A Minibinder for a Putative Acetyltransferase from Actinomycetes

The surface this binder covers belongs to a putative acetyltransferase from Actinomycetes, possibly a single domain of it. The site is built largely of loops and short helical stretches, with many aspartates, a glutamate, an arginine and a patch of small residues. Every structure here comes from a model, and each reported effect reflects a computed assessment of the interface, not a measurement.

Target sequence: MRLRHTHELTDDDRAALFAFLDEAFAHDFEASDFDHALGGVHVIAEDSDGVVGHASVVQRQLIAGDDVHRVGYVEAVAVAARMRRRGIGDVLMSRIDEIVLAAYDLGALGASDDGRPLYLRRGWEPWTGPLGTLTPDGVVMTPDDDGGVLILRTRSTQHMDTAMRLLCDWRAGDVW

Starting design, a 64-residue minibinder: NEKNLKAAEYLEERWERILEMIEEYPANAGGDEEKRMFLLYSIRKAHRRFMRRAERLREAIAAA

Modelled complex:
Amino acid sequence: MRLRHTHELTDDDRAALFAFLDEAFAHDFEASDFDHALGGVHVIAEDSDGVVGHASVVQRQLIAGDDVHRVGYVEAVAVAARMRRRGIGDVLMSRIDEIVLAAYDLGALGASDDGRPLYLRRGWEPWTGPLGTLTPDGVVMTPDDDGGVLILRTRSTQHMDTAMRLLCDWRAGDVW
Amino acid sequence: NEKNLKAAEYLEERWERILEMIEEYPANAGGDEEKRMFLLYSIRKAHRRFMRRAERLREAIAAA
């Protein structure tokens, strides 16, 4: 496993990473999804043939009720289809969990079907309250996203009420 | 191309019908509500992403 900040990735590195993610998500991977995974720390698994696994943590400011939290938001968690069931996802998330616990008040992610069992086994838990986003025109609730966000508590957020409203910063594509 | 646009429009109608069926069906069925909410989230997300791709296709065809 290698840790790389986005600034350490060359243009060729980013192209290879995009191609890996696009393939791993069966071409259901938009330019906005890639943009969401940039600007933070990438956990990259490689073999002699290239990238076989990825996960990234980027910072977001999430508002729970009236309180703002510095959040490590996990994006672009993927393992090559031919390499699945070999524990690579667990190793990626072990490193992600370490980064979140050490550097952020809270971890958060929008879960895929494939990833959800892994996240739950590692102690990530569902946010149960209503979700929304802060747009240029104010708060917009996003009920279509309800039930899809998982969090990882840290020492400072051990007592957080998951039933509160949770707002994210607005972005292109899926806000969560 | 025009064939891909017609296919996209057909699938858009099917997705909306499926979402309506799911939203009407499960609240009173006594199932695991957390699993139901995650299923709805997953389908709503897939629908939203499909609609974005369909709109990009329409725009690309109009620009040609």

The binder initially meets the target through its second helix. Each variant is made from the best design so far and compared with it, and its changes are carried forward only where stated.

1. With serine 42 changed to histidine and arginine 44 to asparagine, the binder has about the same predicted strength. Ser42 hydrogen-bonds to the target's Asp113, whereas histidine bonds to the backbone of Ala111 and Asp113 and rests against Ser112. Asn44 still touches the target's Asp144 but has no charge for a salt bridge, and the binder's Tyr41 loses its bond to Ala111. Gains and losses may cancel.

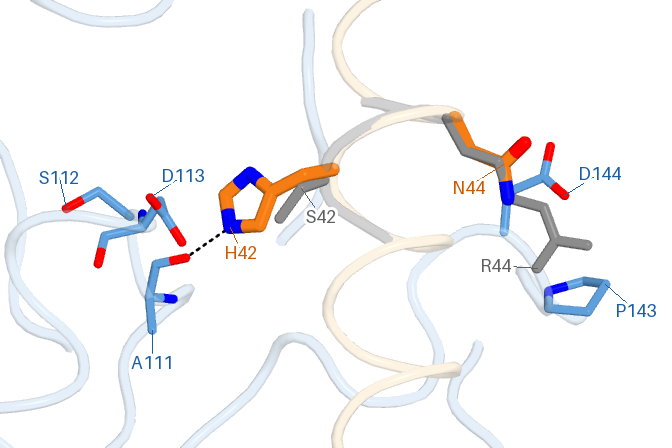
Serine 42 to histidine and arginine 44 to asparagine near the target's Ala111, Asp113 and Asp144, with old side chains gray, new ones orange and target residues blue. Only one of the repeated predictions is pictured each time, with dashes for its possible hydrogen bonds; the text counts only contacts that most of the models share.

2. The variant changing arginine 49 to asparagine and arginine 53 to methionine is a far weaker predicted binder. Arg49 forms salt bridges with the target's Asp28, Asp33 and Asp174 and bonds to the Asp28 backbone; Arg53 also pairs with Asp28. The variant has no reliable pose, plausibly because neutral side chains cannot offset these clustered negative charges.

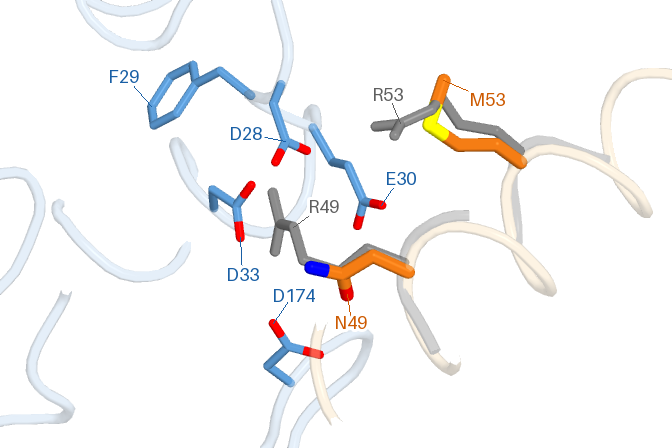
Arginine 49 to asparagine and arginine 53 to methionine, laid onto the earlier pose near the target's Asp28, Asp33 and Asp174.

3. Changing glutamate 34 to aspartate and lysine 45 to serine is expected to loosen binding. Glu34 pairs with the target's Arg116 and lies against Pro126, while Lys45 only grazes Asp174. The model cannot place the variant with confidence. Aspartate may be too short to reach Arg116, though losing lysine's charge could also matter.

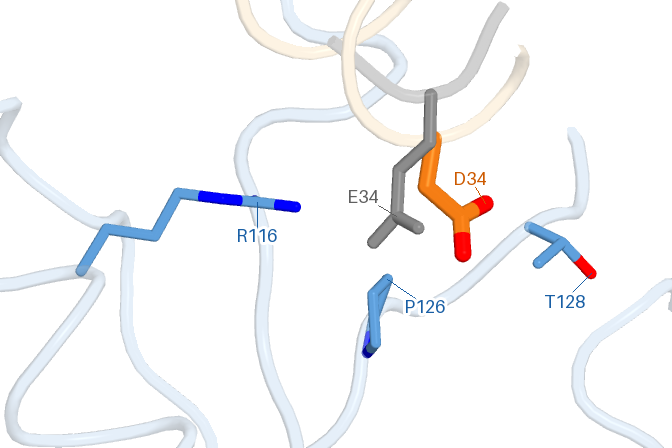
Glutamate 34 to aspartate near the target's Arg116 and Pro126.

4. For arginine 48 to histidine with arginine 49 to tyrosine, the prediction is much poorer binding. Arg48 bridges the target's Asp145 and Asp174, the latter shared with Arg49. No dependable pose emerges. Tyrosine is neutral and histidine mostly so, which probably leaves these aspartates without counter-charges.

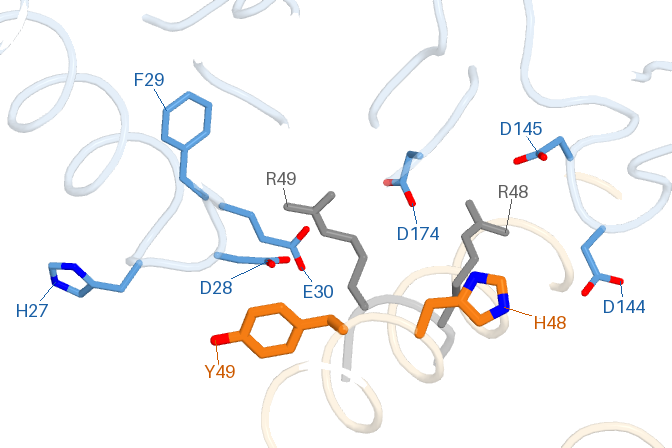
Arginine 48 to histidine and arginine 49 to tyrosine, laid onto the earlier pose near the target's Asp28, Asp145 and Asp174.

5. Bearing arginine 53 to valine and arginine 56 to methionine, the binder is predicted to hold the target far less strongly. The arginines pair with the target's Asp28 and Glu30, respectively. Their nonpolar replacements cannot, and the pose becomes uncertain, suggesting that even this end of the helix benefits from positive charge.

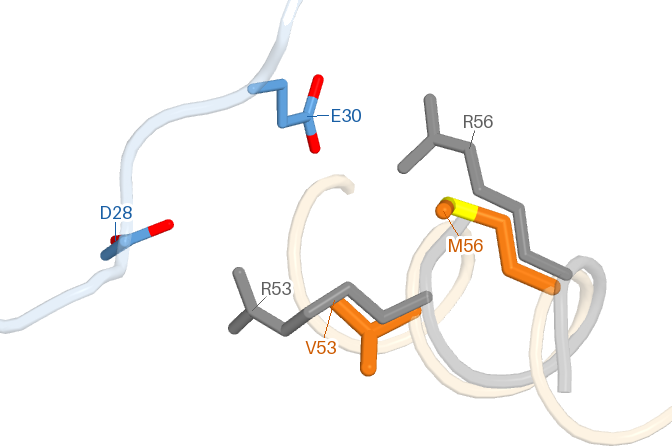
Arginine 53 to valine and arginine 56 to methionine, laid onto the earlier pose near the target's Asp28 and Glu30.

6. The variant with asparagine 4 changed to histidine and leucine 39 to glutamine is a far stronger predicted binder. Neither position makes lasting contact with the target, before or after. Elsewhere, Tyr10 on the binder's first helix now rests on the target's His27 and bonds to the backbone of His27 and Asp28, while the binder's Arg53 gives up its salt bridge to Asp28. Engaging the first helix may account for the gain, but the contacts do not show how either change brings this about. Both are carried forward in the new best design so far.

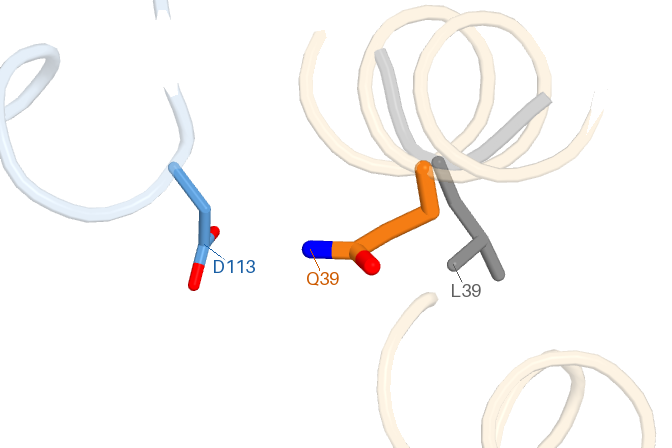
Leucine 39 to glutamine near the target's Asp113.

7. Together, phenylalanine 38 to leucine and arginine 48 to phenylalanine are expected to make binding much looser. Phe38 lies against the target's Ala111, Asp113 and Arg116, a surface that the smaller leucine may cover less well. Phe48 cannot replace the salt bridges to the target's Asp145 and Asp174. The pose is unresolved, and either change could be responsible.

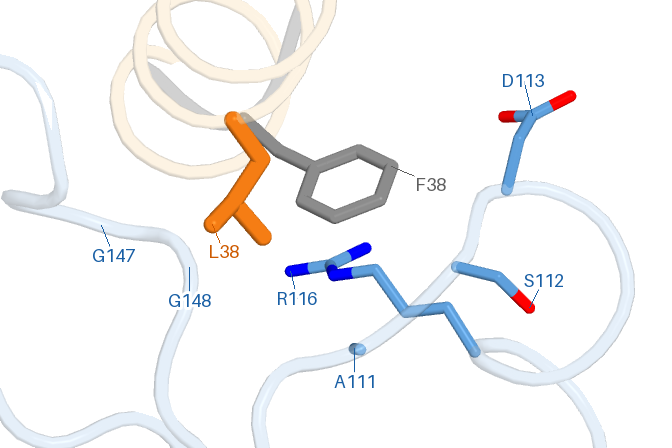
Phenylalanine 38 to leucine, laid onto the earlier pose near the target's Ala111, Asp113 and Arg116.

8. With arginine 48 to lysine and arginine 52 to tyrosine, the model indicates far worse binding. Lys48 preserves the salt bridges to the target's Asp145 and Asp174. Arg52 pairs with the target's Glu30 and Asp174 and touches Gly173, but tyrosine merely leans on Glu30. The binder's Arg53 picks up Glu30, and its Tyr41 loses the bond to Ala111. The missing charge at 52 is the likelier cause, although it is not isolated.

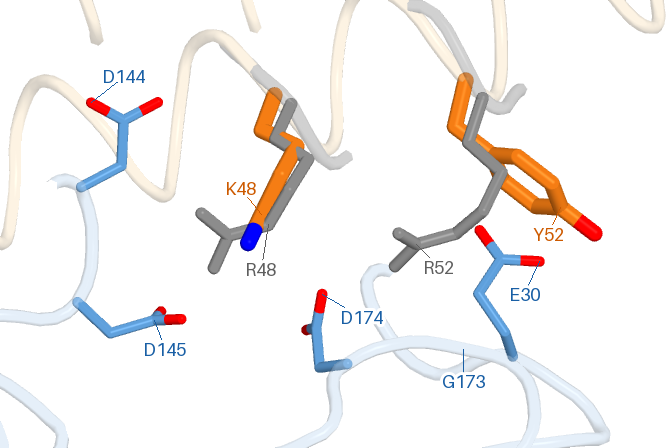
Arginine 48 to lysine and arginine 52 to tyrosine near the target's Glu30, Asp145 and Asp174.

9. Carrying arginine 49 to threonine and arginine 56 to lysine, the binder has much lower predicted strength. Threonine has neither the reach nor the charge to link the target's Asp28, Asp33 and Asp174. Lysine keeps the charge that serves the target's Glu30, so position 49 is the more probable culprit, but there is no trustworthy pose to check this against.

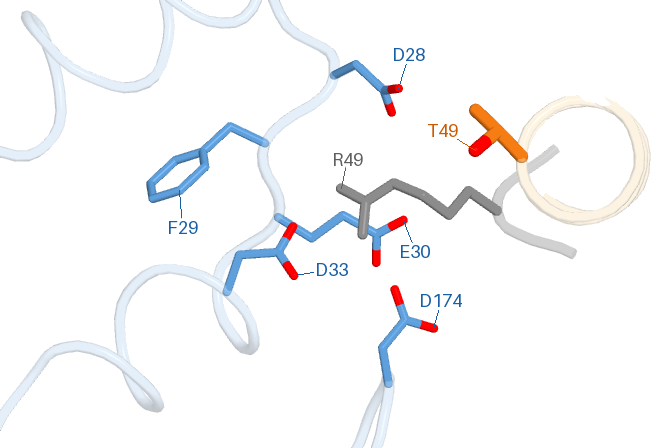
Arginine 49 to threonine near the target's Asp28, Asp33 and Asp174.

10. The variant combining phenylalanine 38 to leucine with arginine 52 to histidine is a much weaker binder in the model, which finds no settled pose. Histidine is shorter than arginine and seldom charged, a poor substitute between the target's Glu30 and Asp174. Leucine again removes the ring beside the target's Ala111 and Arg116, and its own cost remains unknown.

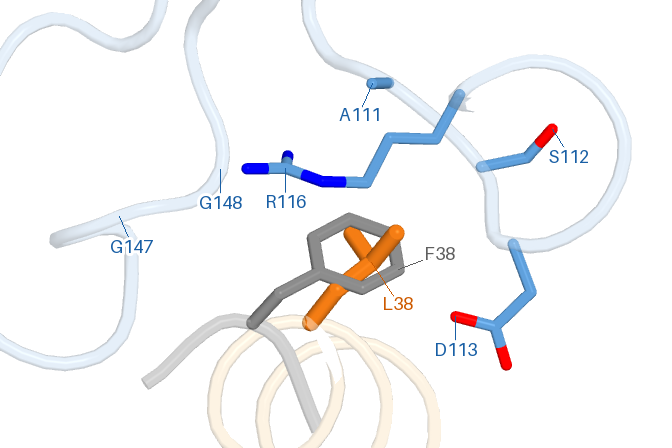
Phenylalanine 38 to leucine near the target's Ala111, Asp113 and Arg116.

11. Changing tyrosine 10 to threonine and methionine 37 to serine gives a looser predicted complex. Thr10 loses the contacts of Tyr10 with the target's His27 and Asp28, though the binder's Arg14 now bonds to the His27 backbone. Ser37 only brushes the target's Asp146 and Gly147, where methionine packs against Asp146. Both replacements seem too short to maintain contact.

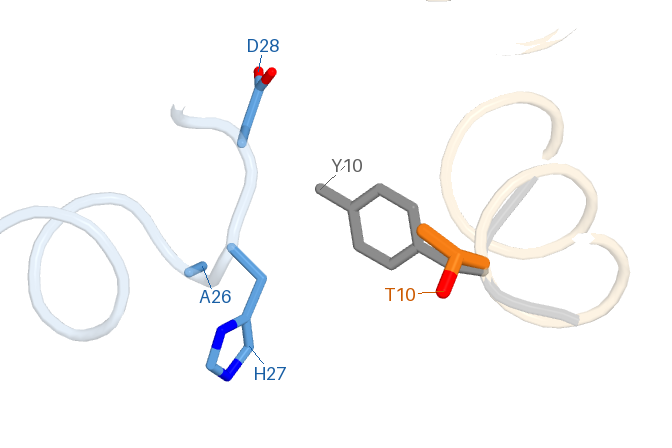
Tyrosine 10 to threonine near the target's Ala26, His27 and Asp28.

12. For tyrosine 41 to lysine with arginine 56 to lysine, computed binding is far poorer. Tyr41 bonds to the backbone of the target's Ala111 and lies on Asp145 and Gly148. Lys41 instead bonds to the Pro143 backbone and touches Asp146, while Lys56 lets go of the target's Glu30. The binder's Tyr10, Glu34 and Met37 also lose contacts, though Phe38 and Ser42 gain some. Positive charge alone appears not to replace a fitted ring.

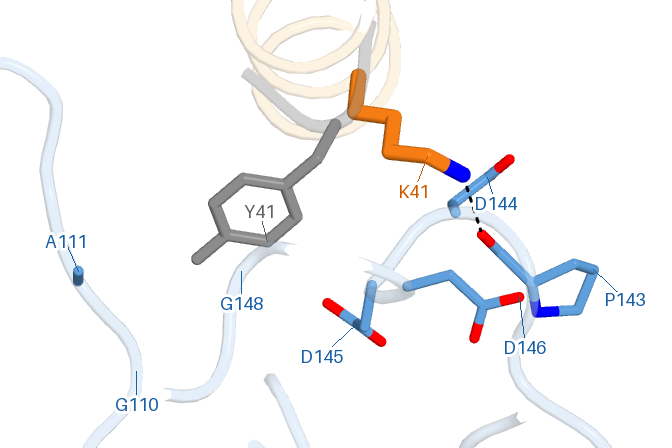
Tyrosine 41 to lysine near the target's Ala111, Pro143, Asp145 and Asp146.

13. Bearing arginine 49 to tyrosine and arginine 53 to glutamate, the binder is predicted to bind far less strongly. Tyrosine removes the charge linking the target's Asp28, Asp33 and Asp174. Arg53, which by now bonds to the backbone of the target's His27, gives way to an acid that the neighboring carboxylates probably repel. No clear pose is found.

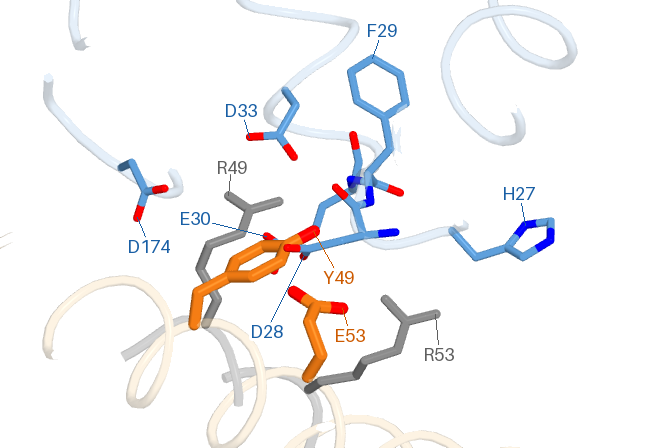
Arginine 49 to tyrosine and arginine 53 to glutamate, laid onto the earlier pose near the target's His27, Asp28 and Asp174.

14. The variant changing proline 26 to glutamate and arginine 44 to lysine is a stronger predicted binder. Binder position 26 stays out of steady contact, and Lys44 packs and pairs with the target's Asp144 just as arginine does, so the contacts leave the gain unexplained. Replacing proline could steady the first helix, and glutamate adds no acid at the interface itself. Both changes are kept, making this the best design so far.

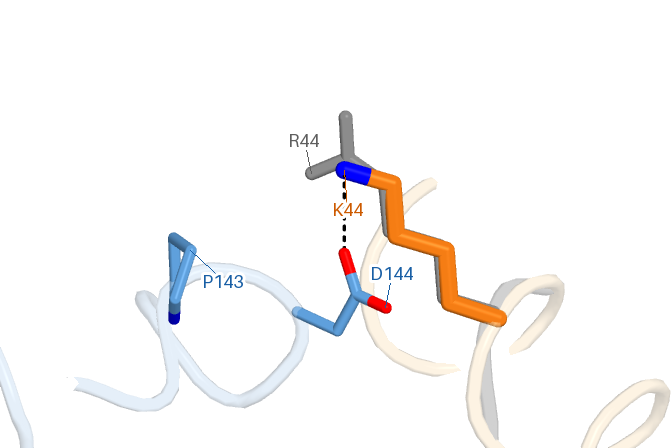
Arginine 44 to lysine near the target's Pro143 and Asp144.

15. Tyrosine 41 to phenylalanine, paired with lysine 45 to glutamate, is expected to loosen binding greatly. Phenylalanine keeps the ring but lacks the hydroxyl for bonding to the target's Ala111. Glutamate puts a negative charge where lysine skims the target's Asp174. Either could explain why the pose is no longer well defined.

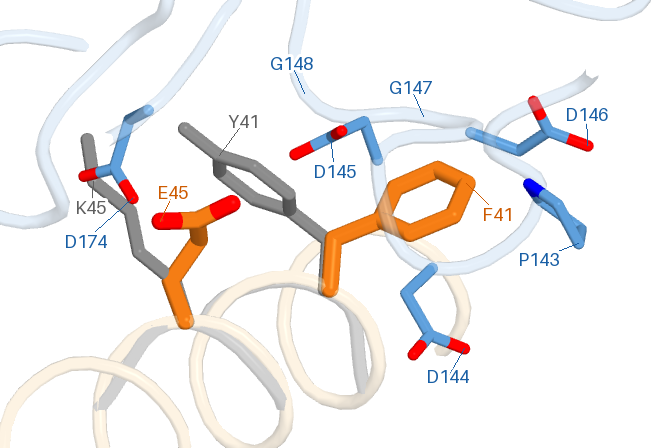
Tyrosine 41 to phenylalanine and lysine 45 to glutamate, laid onto the earlier pose near the target's Asp145, Gly148 and Asp174.

16. With glutamate 34 to valine and tyrosine 41 to isoleucine, the prediction is worse binding. Val34 has only glancing contact with the target's Arg116 and Leu120, in place of a salt bridge to Arg116. Ile41 sits on the target's Gly147 and Gly148 but cannot bond to Ala111. The binder's Tyr10 loses its backbone bonds, and a new salt bridge from its Lys35 to Asp113 apparently fails to compensate, perhaps because it brings the lysine near Arg116.

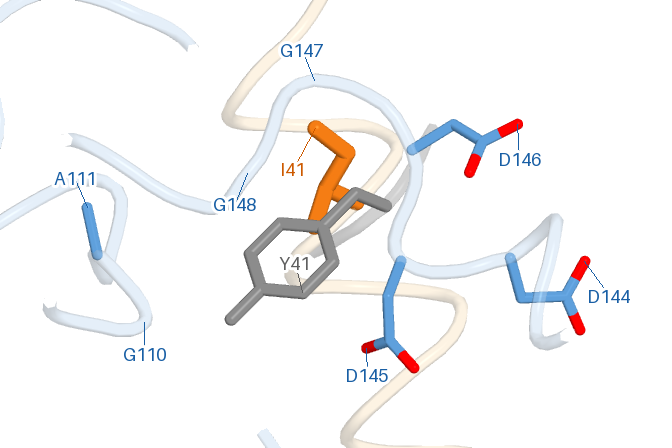
Tyrosine 41 to isoleucine near the target's Ala111, Gly147 and Gly148.

17. Carrying glutamate 13 to tyrosine and serine 42 to aspartate, the binder has far lower predicted strength. Position 13 stays clear of the target, and Ser42 has no steady contact in the best design so far. Asp42 touches the target's Ser112 and Asp113 and bonds to the Asp113 backbone, but sets like charges side by side. The binder's Lys35 pairs with Asp113 near Arg116, and Tyr41 loses its bond to Ala111. The added contact probably costs more than it gives.

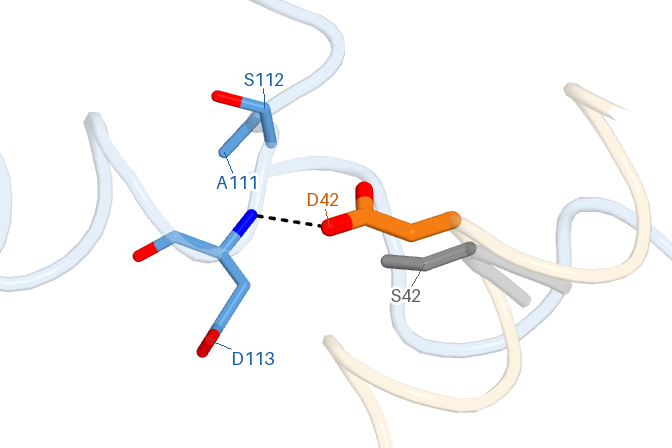
Serine 42 to aspartate near the target's Ala111, Ser112 and Asp113.

18. The variant with tyrosine 41 to isoleucine and arginine 58 to glutamate is a far weaker predicted binder. Ile41 again rests on the target's Gly147 and Gly148 without bonding to Ala111, and position 58 makes no lasting contact in either form. The binder's Tyr10 loses its backbone bonds and Lys44 its salt bridge, while Arg53 gains one to Glu30. The drop exceeds that of variant 16, possibly because the charge reversal makes the binder less attractive to an acidic surface.

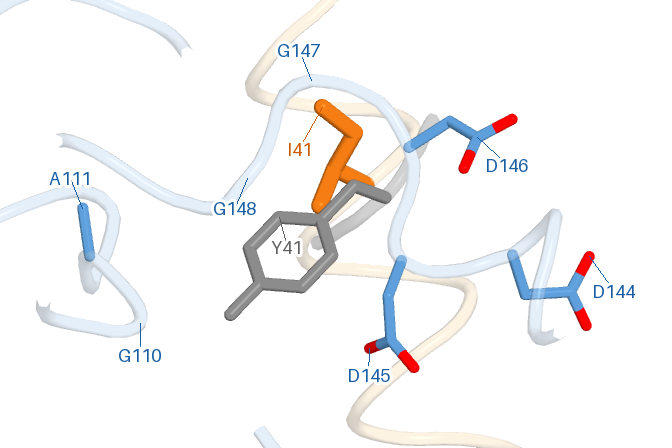
Tyrosine 41 to isoleucine near the target's Ala111, Asp145 and Gly148.

19. Together, lysine 3 to glutamate and serine 42 to aspartate are expected to make binding much looser. Position 3 lies outside the interface. Asp42 again crowds the target's Asp113, and the bond from Tyr41 to Ala111 again disappears. The binder's Glu34 also loses its salt bridge to Arg116. The same pattern with a different partner change strengthens the case against an acid at 42.

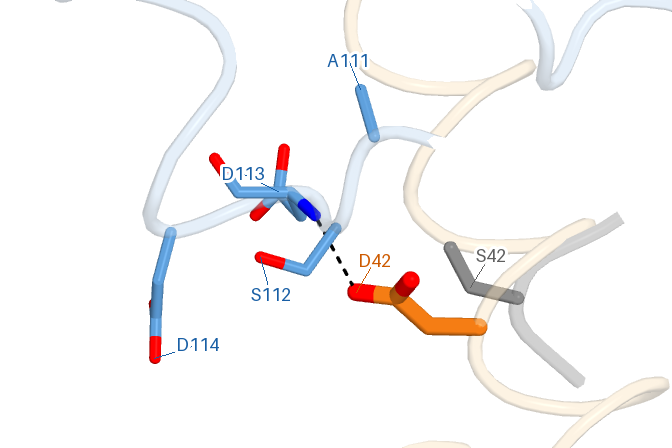
Serine 42 to aspartate near the target's Ser112, Asp113 and Asp114.

The best design overall is variant 14, which carries asparagine 4 to histidine, proline 26 to glutamate, leucine 39 to glutamine and arginine 44 to lysine. Its interface is modelled with confidence, and its predicted binding is far stronger than that of the starting design.

Final design: NEKHLKAAEYLEERWERILEMIEEYEANAGGDEEKRMFQLYSIKKAHRRFMRRAERLREAIAAA

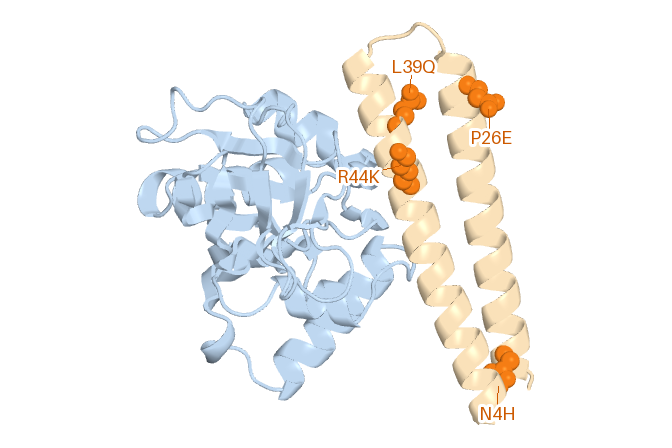
The final complex, with the target pale blue, the binder pale orange and side chains that differ from the start as orange spheres.

For this target, the predictions favor a row of long, positive side chains on the binder's second helix. Arg48 serves the target's Asp145 and Asp174, Arg49 spans Asp28, Asp33 and Asp174, and Arg52 links Glu30 to Asp174. Lys44 suffices for the target's Asp144, and Arg53 bonds to its His27 backbone.

The predictions also favor aromatic rings beside this row: Phe38 against the target's Ala111, Asp113 and Arg116, and Tyr41 over Asp145 and Gly148, within bonding reach of Ala111. A glutamate at binder position 34 meets the target's Arg116. On the first helix, Tyr10 and Arg14 engage the target loop from Ala26 to Asp28.

They disfavor neutral replacements for the arginines at 48, 49 and 52, shorter side chains at 10 and 34, the loss of tyrosine at 41, and acids at 42, 45 or 53. Because every variant pairs two changes, these preferences are inferences, firmest where a pattern recurs. Positions outside the interface also deserve attention, since the largest predicted gain comes from changes that make no steady contact themselves.